# Designing a minibinder for a Hydrogenophaga CesT family chaperone

This site posed the problem of covering a mixed surface: leucine, methionine and aromatic side chains lay beside polar and charged ones, and a helical binder had to accommodate both. The target was a CesT family type III secretion system chaperone from an unclassified Hydrogenophaga, and the binder was a 92-residue minibinder. All structures and binding effects were computed, not measured.

Target sequence: MKHESPPPPPHGRDAFASLINATCERVGVAPAHAWLNLDVKNHQCATFQVDGVECIVSHRSIDPDALFIHCVFGQVPEARSAEALLALLQLNMAMYGGGSPTFGADTARNLLLCVEERLQDMRAEDLGQRLEHLAMQALGWRKAWLTHA

Starting binder: MSPEQKKQIQDRILDLLMNMMDSKGYSEETKDEVKAKLEKIREELSKSNLSSREKFKIVRKGQDDMEDFLKEKHIVTVLWIVVVVFFYFLAV

Co-folded model of the target and the binder:
């Protein structure tokens, strides 16, 4: 006797692509403007801007159940870097564990907050809201450091 | 991330904030006020069946109010980073 079961949810690359395309629809962005490397089979990246804050959303085939968000908080300041960087390192230690975000800097001195989420638990609504939260936090940081200090 | 892990990280960020305020010479009264305001927002987010939209509004208002308070109490800018990260963990 056959038992009908629901089809498995899309996973890995296909699930990620569907999520990005659905998120584009919700935020009013054409997919061609979001996708950076749609045709790379092992690593897919898309970019979104929310309130002037850039977030790069990515997926790696080696980690099919995860997605990553790199939110650009701003530039690492030249003049006040030591105190800010120490605080960011101390925050990384306080956040450490359990899929928590991490602050980092890229080769262009962009300060990034790097977030990992479970792909299976993310719908387009959830991703859109996460991007809004990240933008709010990045703008708060920018106001505190780059505009008024 | 489980609710327990989230709370542990939030508590560690609060501890970091309090330790940084100590090292910068803020009074116990000022530290208690900062901690109490952050705890009040955490308590508000833990009540009743809040929609995701309602939670976002509470976090946004709470962060704006906290920034005004930090400015009023002359809290140095580097501590604002720690507060912003605390709000991240309230929102997720």
């Amino acid at each position: 006797m056959k038992h009908e079961s629901p089809p498995p949810p899309p996973h890995g690359r296909d699930a990620f692509a569907s999520l990005i395309n659905a998120t584009c629809e919700r935020v009013g962005v054409a997919p061609a403007h979001a996708w950076l490397n749609l045709d790379v089979k092992n690593h897919q990246c898309a970019t979104f801007q929310v309130d002037g804050v850039e977030c790069i959303v990515s997926h790696r085939s080696i980690d099919p159940d995860a997605l990553f968000i790199h939110c650009v908080f701003g530039q690492v300041p030249e003049a006040r870097s030591a105190e800010a960087l120490l605080a960011l390192l101390q925050l990384n230690m306080a956040m450490y564990g359990g899929g928590s975000p991490t602050f980092g800097a890229d080769t262009a001195r962009n300060l990034l907050l790097c977030v990992e989420e479970r792909l299976q638990d993310m719908r387009a609504e959830d991703l859109g809201q996460r991007l809004e939260h990240l933008a709010m936090q990045a703008l708060g940081w920018r106001k505190a450091w780059l505009t008024h200090a | 991330m489980s609710p327990e892990q989230k709370k542990q990280i939030q508590d560690r960020i609060l501890d970091l904030l309090m330790n940084m305020m100590d090292s910068k010479g803020y009074s116990e009264e000022t530290k208690d006020e900062v901690k109490a305001k952050l705890e009040k927002i955490r308590e508000e987010l833990s009540k009743s069946n809040l929609s995701s939209r309602e939670k976002f509004k509470i976090v946004r208002k709470g962060q704006d109010d906290m920034e005004d308070f930090l400015k009023e109490k002359h809290i140095v800018t580097v501590l604002w980073i720690v507060v912003v990260v605390f709000f991240y963990f309230l929102a997720v």

The binder met the target through helices 1, 3 and 4. Each mutant was built on and compared with the template, the best design up to that point. Mutations always refer to the binder.

## T77->P

T77, in helix 4, rested on target A144 and W145. Predicted binding improved under T77->P, and this mutant became the template. Proline kept those partners and added target H148. Its ring probably suited this nonpolar and aromatic patch better than threonine's hydroxyl.

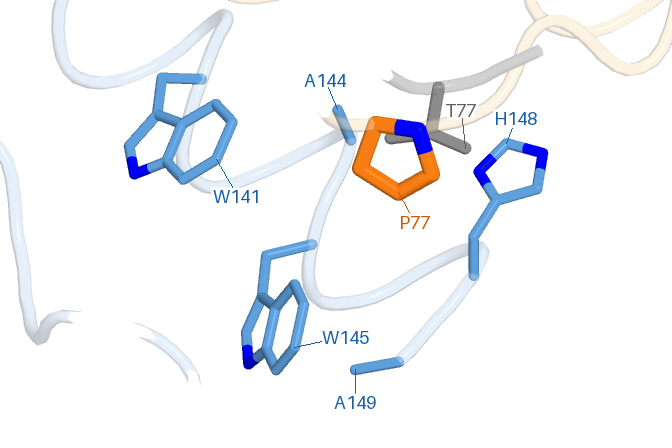
T77->P near target A144, W145 and H148, with the old side chain gray, the new one orange and target residues blue. Dashes in these pictures mark polar contacts in a single prediction; a bond that most other predictions lack is treated as absent in the text.

## S52->F + F56->M + I81->L + V85->M

In helix 3, S52 hydrogen-bonded to target Q129, and F56 lay against E132 and H133. In helix 4, I81 and V85 shared target L91 and F103, with I81 also touching F73 and W141, and V85 touching M95.

The combination was predicted to enhance affinity and was carried forward. F52 covered target Q129 and E132, M56 met H133 and M136, and L81 traded F73 for L88. M85 extended to target F73 and L113. Fuller packing of this hydrophobic pocket may have helped, although no mutation was isolated.

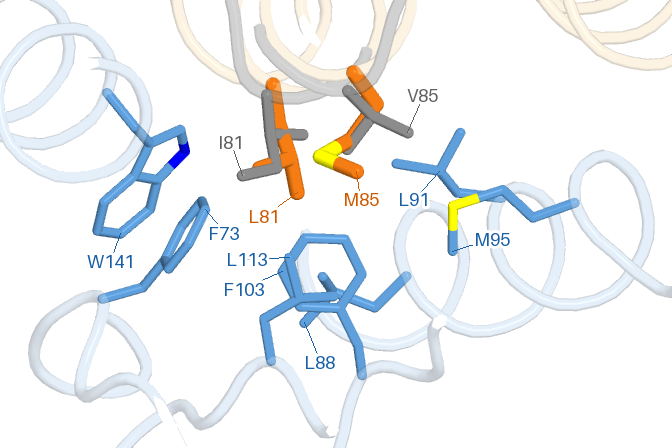
I81->L + V85->M among target F73, L88, L91, F103 and L113.

## E67->L + L70->F + W80->M

E67, in helix 3, formed a salt bridge with target K143, while L70 had no lasting contact. W80, in helix 4, touched target W141 and A144 and hydrogen-bonded to the G140 backbone.

The binder was now predicted to bind more readily, and this became the template. L67 lay against target K143 and A144, M80 kept only A144, and F70 made no lasting contact. Binder M20 also settled onto target A87 and Q90. Nonpolar packing may have outweighed the lost polar bonds, but the credit could not be divided.

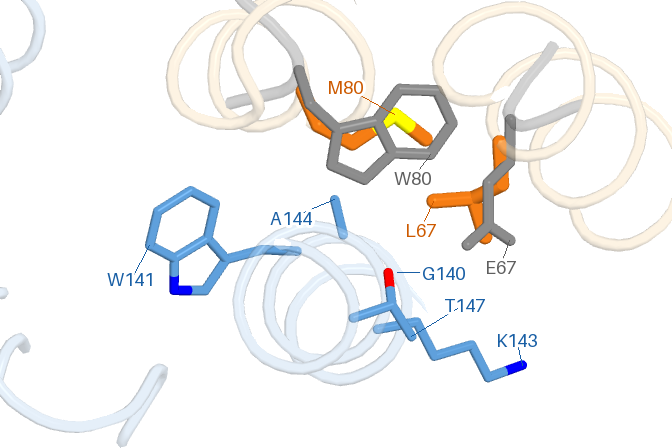
E67->L + W80->M beside target G140, W141, K143 and A144.

## F52->L + M80->T + Y88->V + F89->L

F52 covered target Q129 and E132, and M80 touched A144. In helix 4, Y88 spanned target P101, H133, L134 and Q137, while F89 met M95 and P101.

The predicted result was a large loss relative to the template, which was retained. L52 lost target E132, T80 only grazed the surface, and L89 lost M95. V88 kept packing only with target Q137, alongside a backbone hydrogen bond to H133. Shrinking all these side chains probably left the interface underfilled.

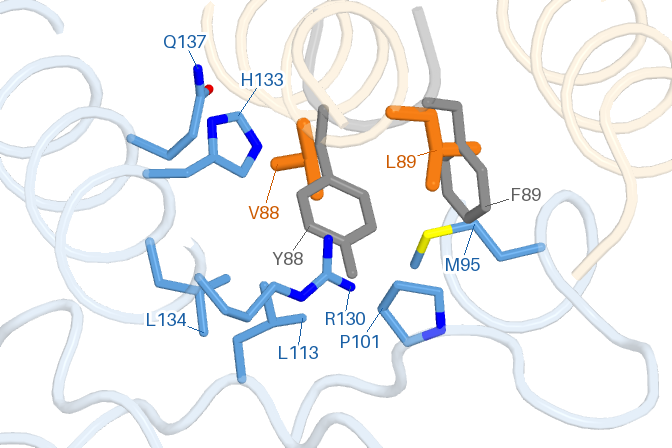
Y88->V + F89->L near target M95, P101, H133, L134 and Q137.

## L81->V

L81 sat among target F73, L88, L91, F103 and W141. Modelled binding was essentially preserved under L81->V, and the template stood. Valine lost only target F73, suggesting that the pocket tolerated a smaller aliphatic side chain here. A salt bridge between binder D64 and target K143 also appeared, but it had accompanied the previous loss too.

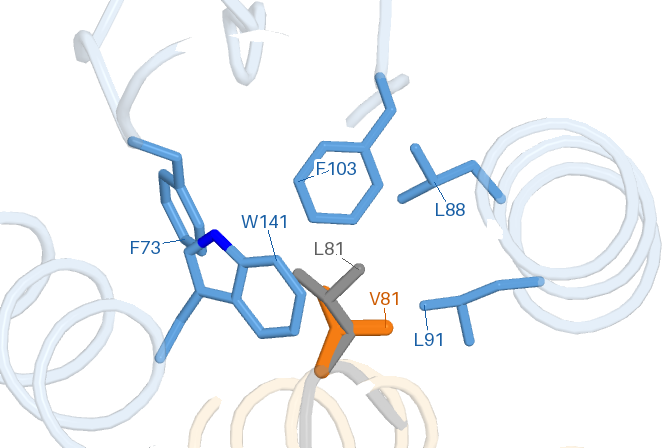
L81->V among target F73, L88, L91, F103 and W141.

## I13->G + L81->I + A91->R

I13, in helix 1, touched target L91 and M95. L81 occupied the hydrophobic pocket, and binder A91, in helix 4, grazed target H133.

This mutant was predicted to have reduced affinity and was dropped. G13 lost steady contact, I81 lost target L88, and R91 hydrogen-bonded to H133. Glycine was a plausible cause, since it removes packing and tends to weaken helices, but it was not tested alone.

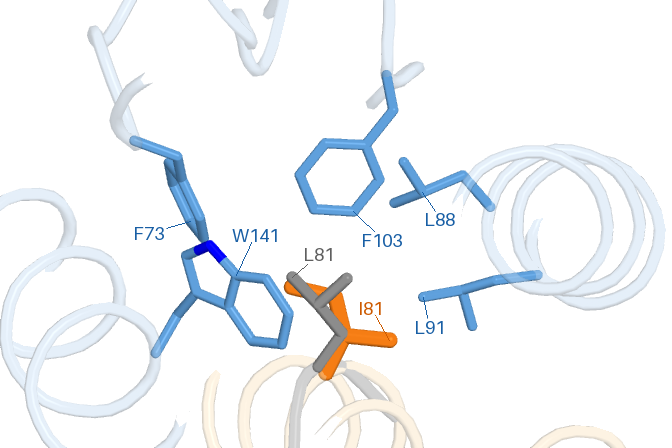
L81->I among target F73, L88, L91, F103 and W141.

## I9->R + M56->D + M80->K + M85->F

I9, in helix 1, touched target M95. M56 lay on target H133 and M136, M80 on A144, and M85 in the pocket lined by F73 and L113.

The binder was now expected to bind less readily, so the template stayed. R9 hydrogen-bonded to target S100 and the M95 and G98 backbone, and K80 to H148. However, D56 scarcely reached target M136, and F85 lost F73. The added bonds apparently did not repay the lost packing.

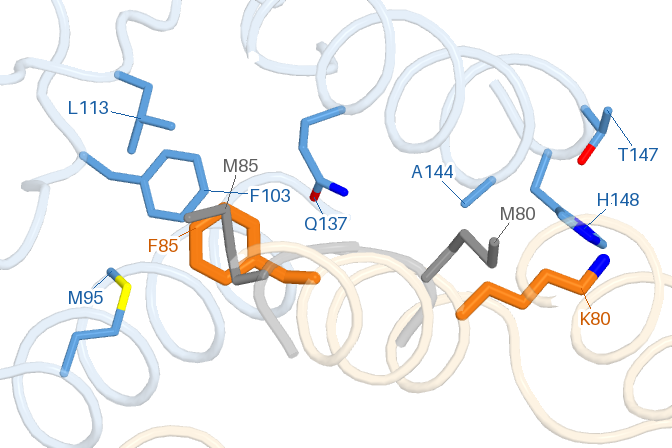
M85->F + M80->K with target M95, F103, L113, A144 and H148.

## L67->F

L67 lay against target K143 and A144. The computed result for L67->F was approximate parity with the template, which was kept. Phenylalanine added target T147, so this edge seemed to have room for a ring without rewarding it.

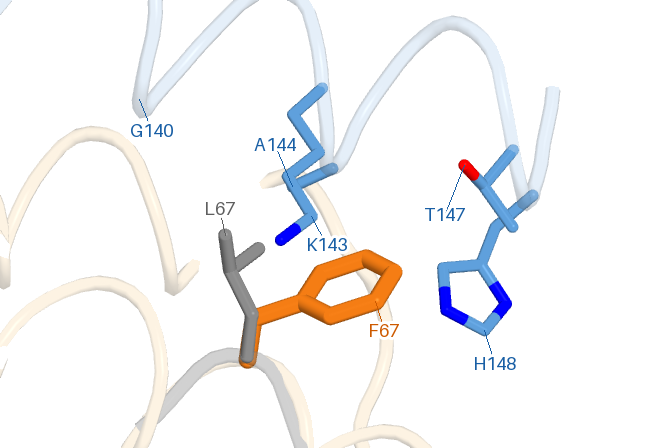
L67->F beside target K143, A144 and T147.

## A91->S

Binder A91 only brushed target H133. Predicted binding was about the same under A91->S, and the mutation was not adopted. Serine hydrogen-bonded to that histidine, perhaps merely replacing bonds that both groups could make with water.

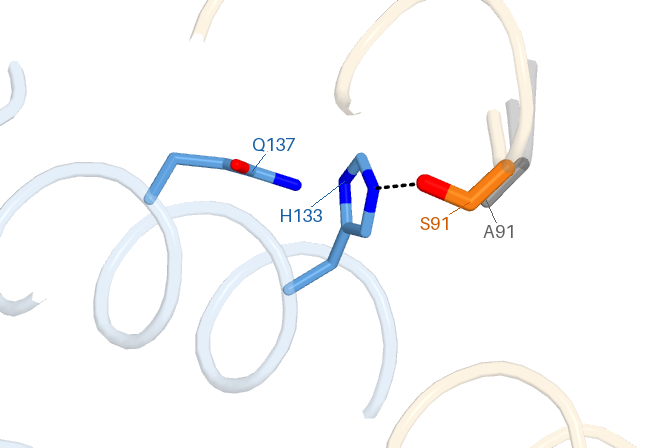
A91->S near target H133 and Q137.

## R12->Q

R12, in helix 1, touched target A94 and hydrogen-bonded to the A94 and Y96 backbone. R12->Q was predicted to preserve affinity, leaving the template in place. Glutamine kept the target A94 interactions, suggesting that the charge and the Y96 bond were dispensable.

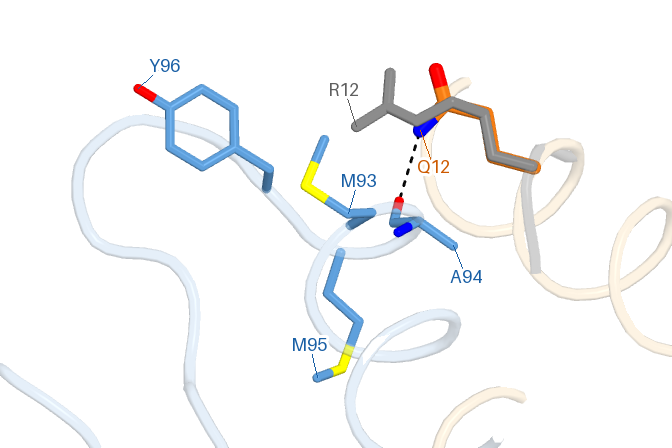
R12->Q beside target A94, M95 and Y96.

## F87->I

F87, in helix 4, skimmed target H133 and Q137. With F87->I, the binder was expected to bind much as before, and the template was unchanged. Isoleucine just reached target Q137, consistent with a position that contributed little.

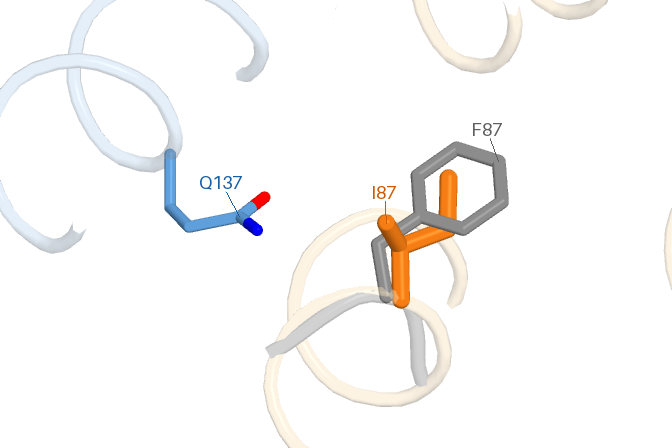
F87->I near target Q137.

## M80->Q + L81->I + Y88->V + A91->L

M80 touched target A144, and L81 filled the pocket around F103. Binder Y88 stretched from target P101 to Q137, and binder A91 grazed H133.

The prediction was a large loss, and the mutant was set aside. Q80 held target A144 and the new leucine met H133, but I81 kept only target L91 and W141, and V88 only Q137. Y88->V had now featured in two large losses, casting suspicion on it, although pocket packing had also thinned.

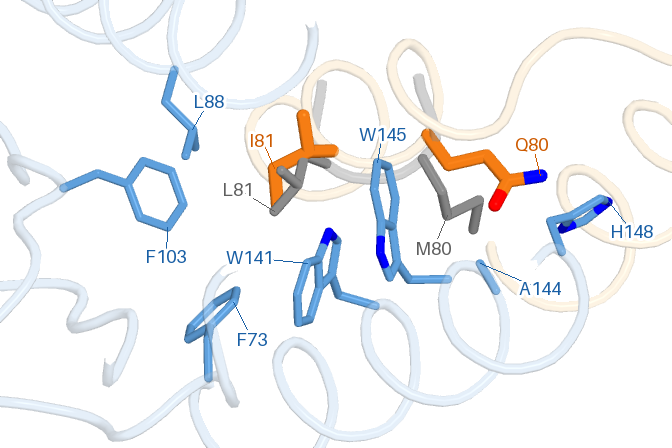
L81->I + M80->Q with target F73, L88, F103, W141 and A144.

## F52->M + M56->V + Q63->M + D64->N

Along helix 3, F52 covered target Q129 and E132, and M56 met H133 and M136. Q63 hydrogen-bonded to target Q137 and the M136 backbone, while D64 grazed K143.

Modelled binding was impaired under these mutations, and the template remained. M52 moved to target H133, while V56 and N64 kept their predecessors' partners. M63 touched target Q137 and G140 without hydrogen bonds. Losing those bonds or the ring at binder position 52 could have explained the decline.

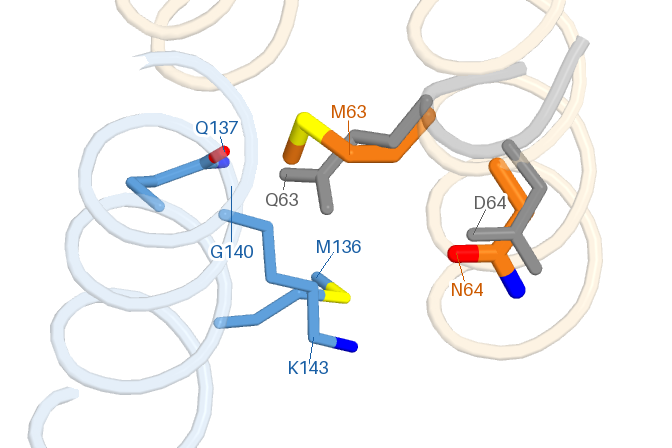
Q63->M + D64->N near target M136, Q137, G140 and K143.

## V59->I + D64->R + F87->H + Y88->F

V59, in helix 3, touched target M136. D64 grazed target K143, F87 skimmed H133 and Q137, and Y88 packed against P101, H133, L134 and Q137.

This set was predicted to reduce affinity sharply and was not kept. The binder shifted: H87 entered the pocket at target L91, M95, F103 and W141, while F88 and R64 had no steady partners. I59 stayed on target M136. The rearrangement made it unsafe to blame tyrosine's missing hydroxyl alone.

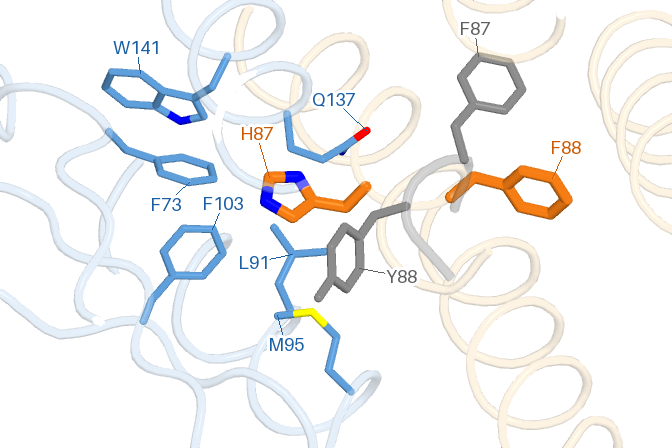
F87->H + Y88->F near target L91, M95, F103 and W141, with the old binder laid onto the new pose.

## M56->Y + V84->Q + Y88->S

M56 lay on target H133 and M136. V84, in helix 4, touched target Q137, G140 and W141, and Y88 spanned P101 to Q137.

The binder was now predicted to bind far less readily, and the template held. Y56 traded target H133 for E132, Q84 lost Q137, and S88 made only glancing contacts. Loss of the tyrosine's broad packing was again a likely contributor.

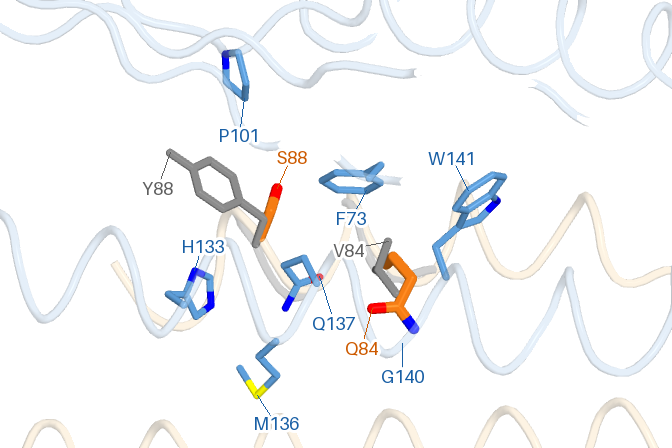
V84->Q + Y88->S near target P101, H133, Q137, G140 and W141.

## M85->E

M85 contacted target F73, L91, M95, F103 and L113. The computed result for M85->E was a loss relative to the template, which was retained. Glutamate kept only target L91 and F103, and helix 1 lost some packing too. Placing a carboxylate in a hydrophobic pocket probably cost hydration without supplying a charged partner.

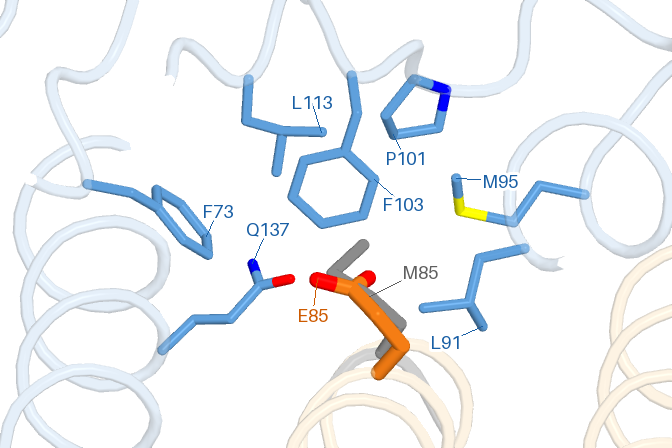
M85->E among target F73, L91, M95, F103 and L113.

## M1->T + R60->A + F87->L

N-terminal M1 touched target S100, R60 in helix 3 lay on M136, and F87 skimmed H133 and Q137. Predicted binding was roughly preserved, and the template was unchanged. T1 hydrogen-bonded to the target G98 backbone, while A60 and L87 kept their predecessors' contacts. These positions appeared permissive.

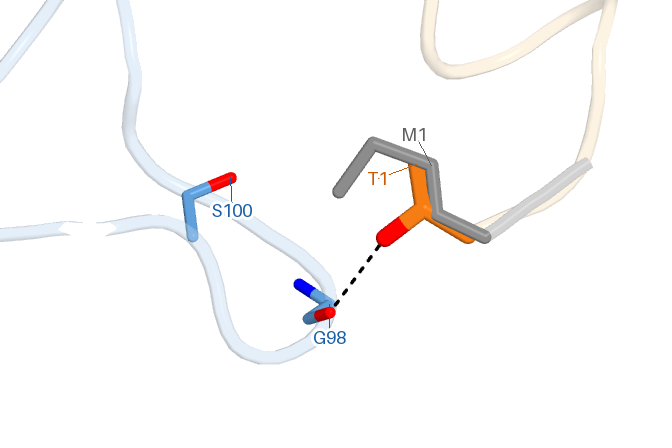
M1->T near target G98 and S100.

## K24->Y + V59->K + V78->N

K24, in helix 1, formed a salt bridge with target E83 but lay near positively charged R80. V59 touched target M136, and V78, in helix 4, touched target A84.

The combination was predicted to reduce affinity and was dropped. Y24 only grazed the target's charged pair, K59 added a hydrogen bond to H133, and N78 moved to W145. The lost salt bridge, or polar groups replacing the valines, may have been responsible.

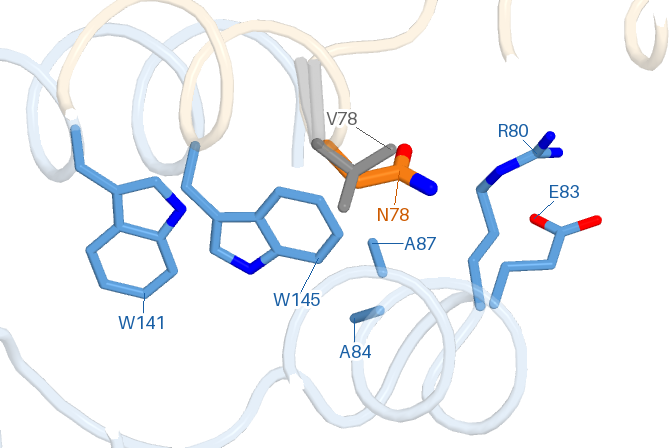
V78->N near target E83, A84, A87 and W145.

## The final design

The best design carried S52->F + F56->M + E67->L + L70->F + T77->P + W80->M + I81->L + V85->M. Its predicted binding was far better than the starting binder's, and its interface was modelled with confidence.

Final binder: MSPEQKKQIQDRILDLLMNMMDSKGYSEETKDEVKAKLEKIREELSKSNLSFREKMKIVRKGQDDMLDFFKEKHIVPVLMLVVVMFFYFLAV

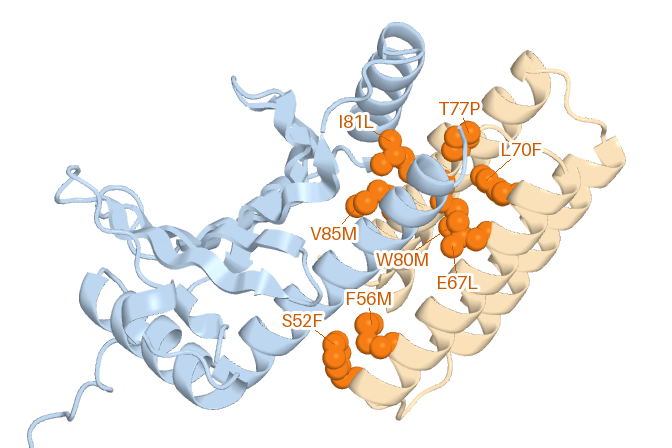
The final complex, with the target pale blue, the binder pale orange and side chains that differ from the start as orange spheres.

## What this target wanted

The predictions favored a hydrophobic helix 4 against target F73, L91, M95, F103 and W141, with leucine or valine at binder position 81 and methionine at 85. They favored proline at 77, the only gain traced to a single mutation. They also supported tyrosine at 88: every mutant replacing it fared far worse, though all carried other mutations.

Less directly, the predictions favored nonpolar side chains at binder positions 13, 52, 56, 59, 67, 78, 84 and 89, with Q63 and K24 supplying polar partners. Positions 1, 12, 60, 87 and 91 tolerated some substitutions without a predicted gain. The changes to avoid were negative charge at 85 and, more tentatively, glycine at 13 or giving up nonpolar packing for extra hydrogen bonds at the rim.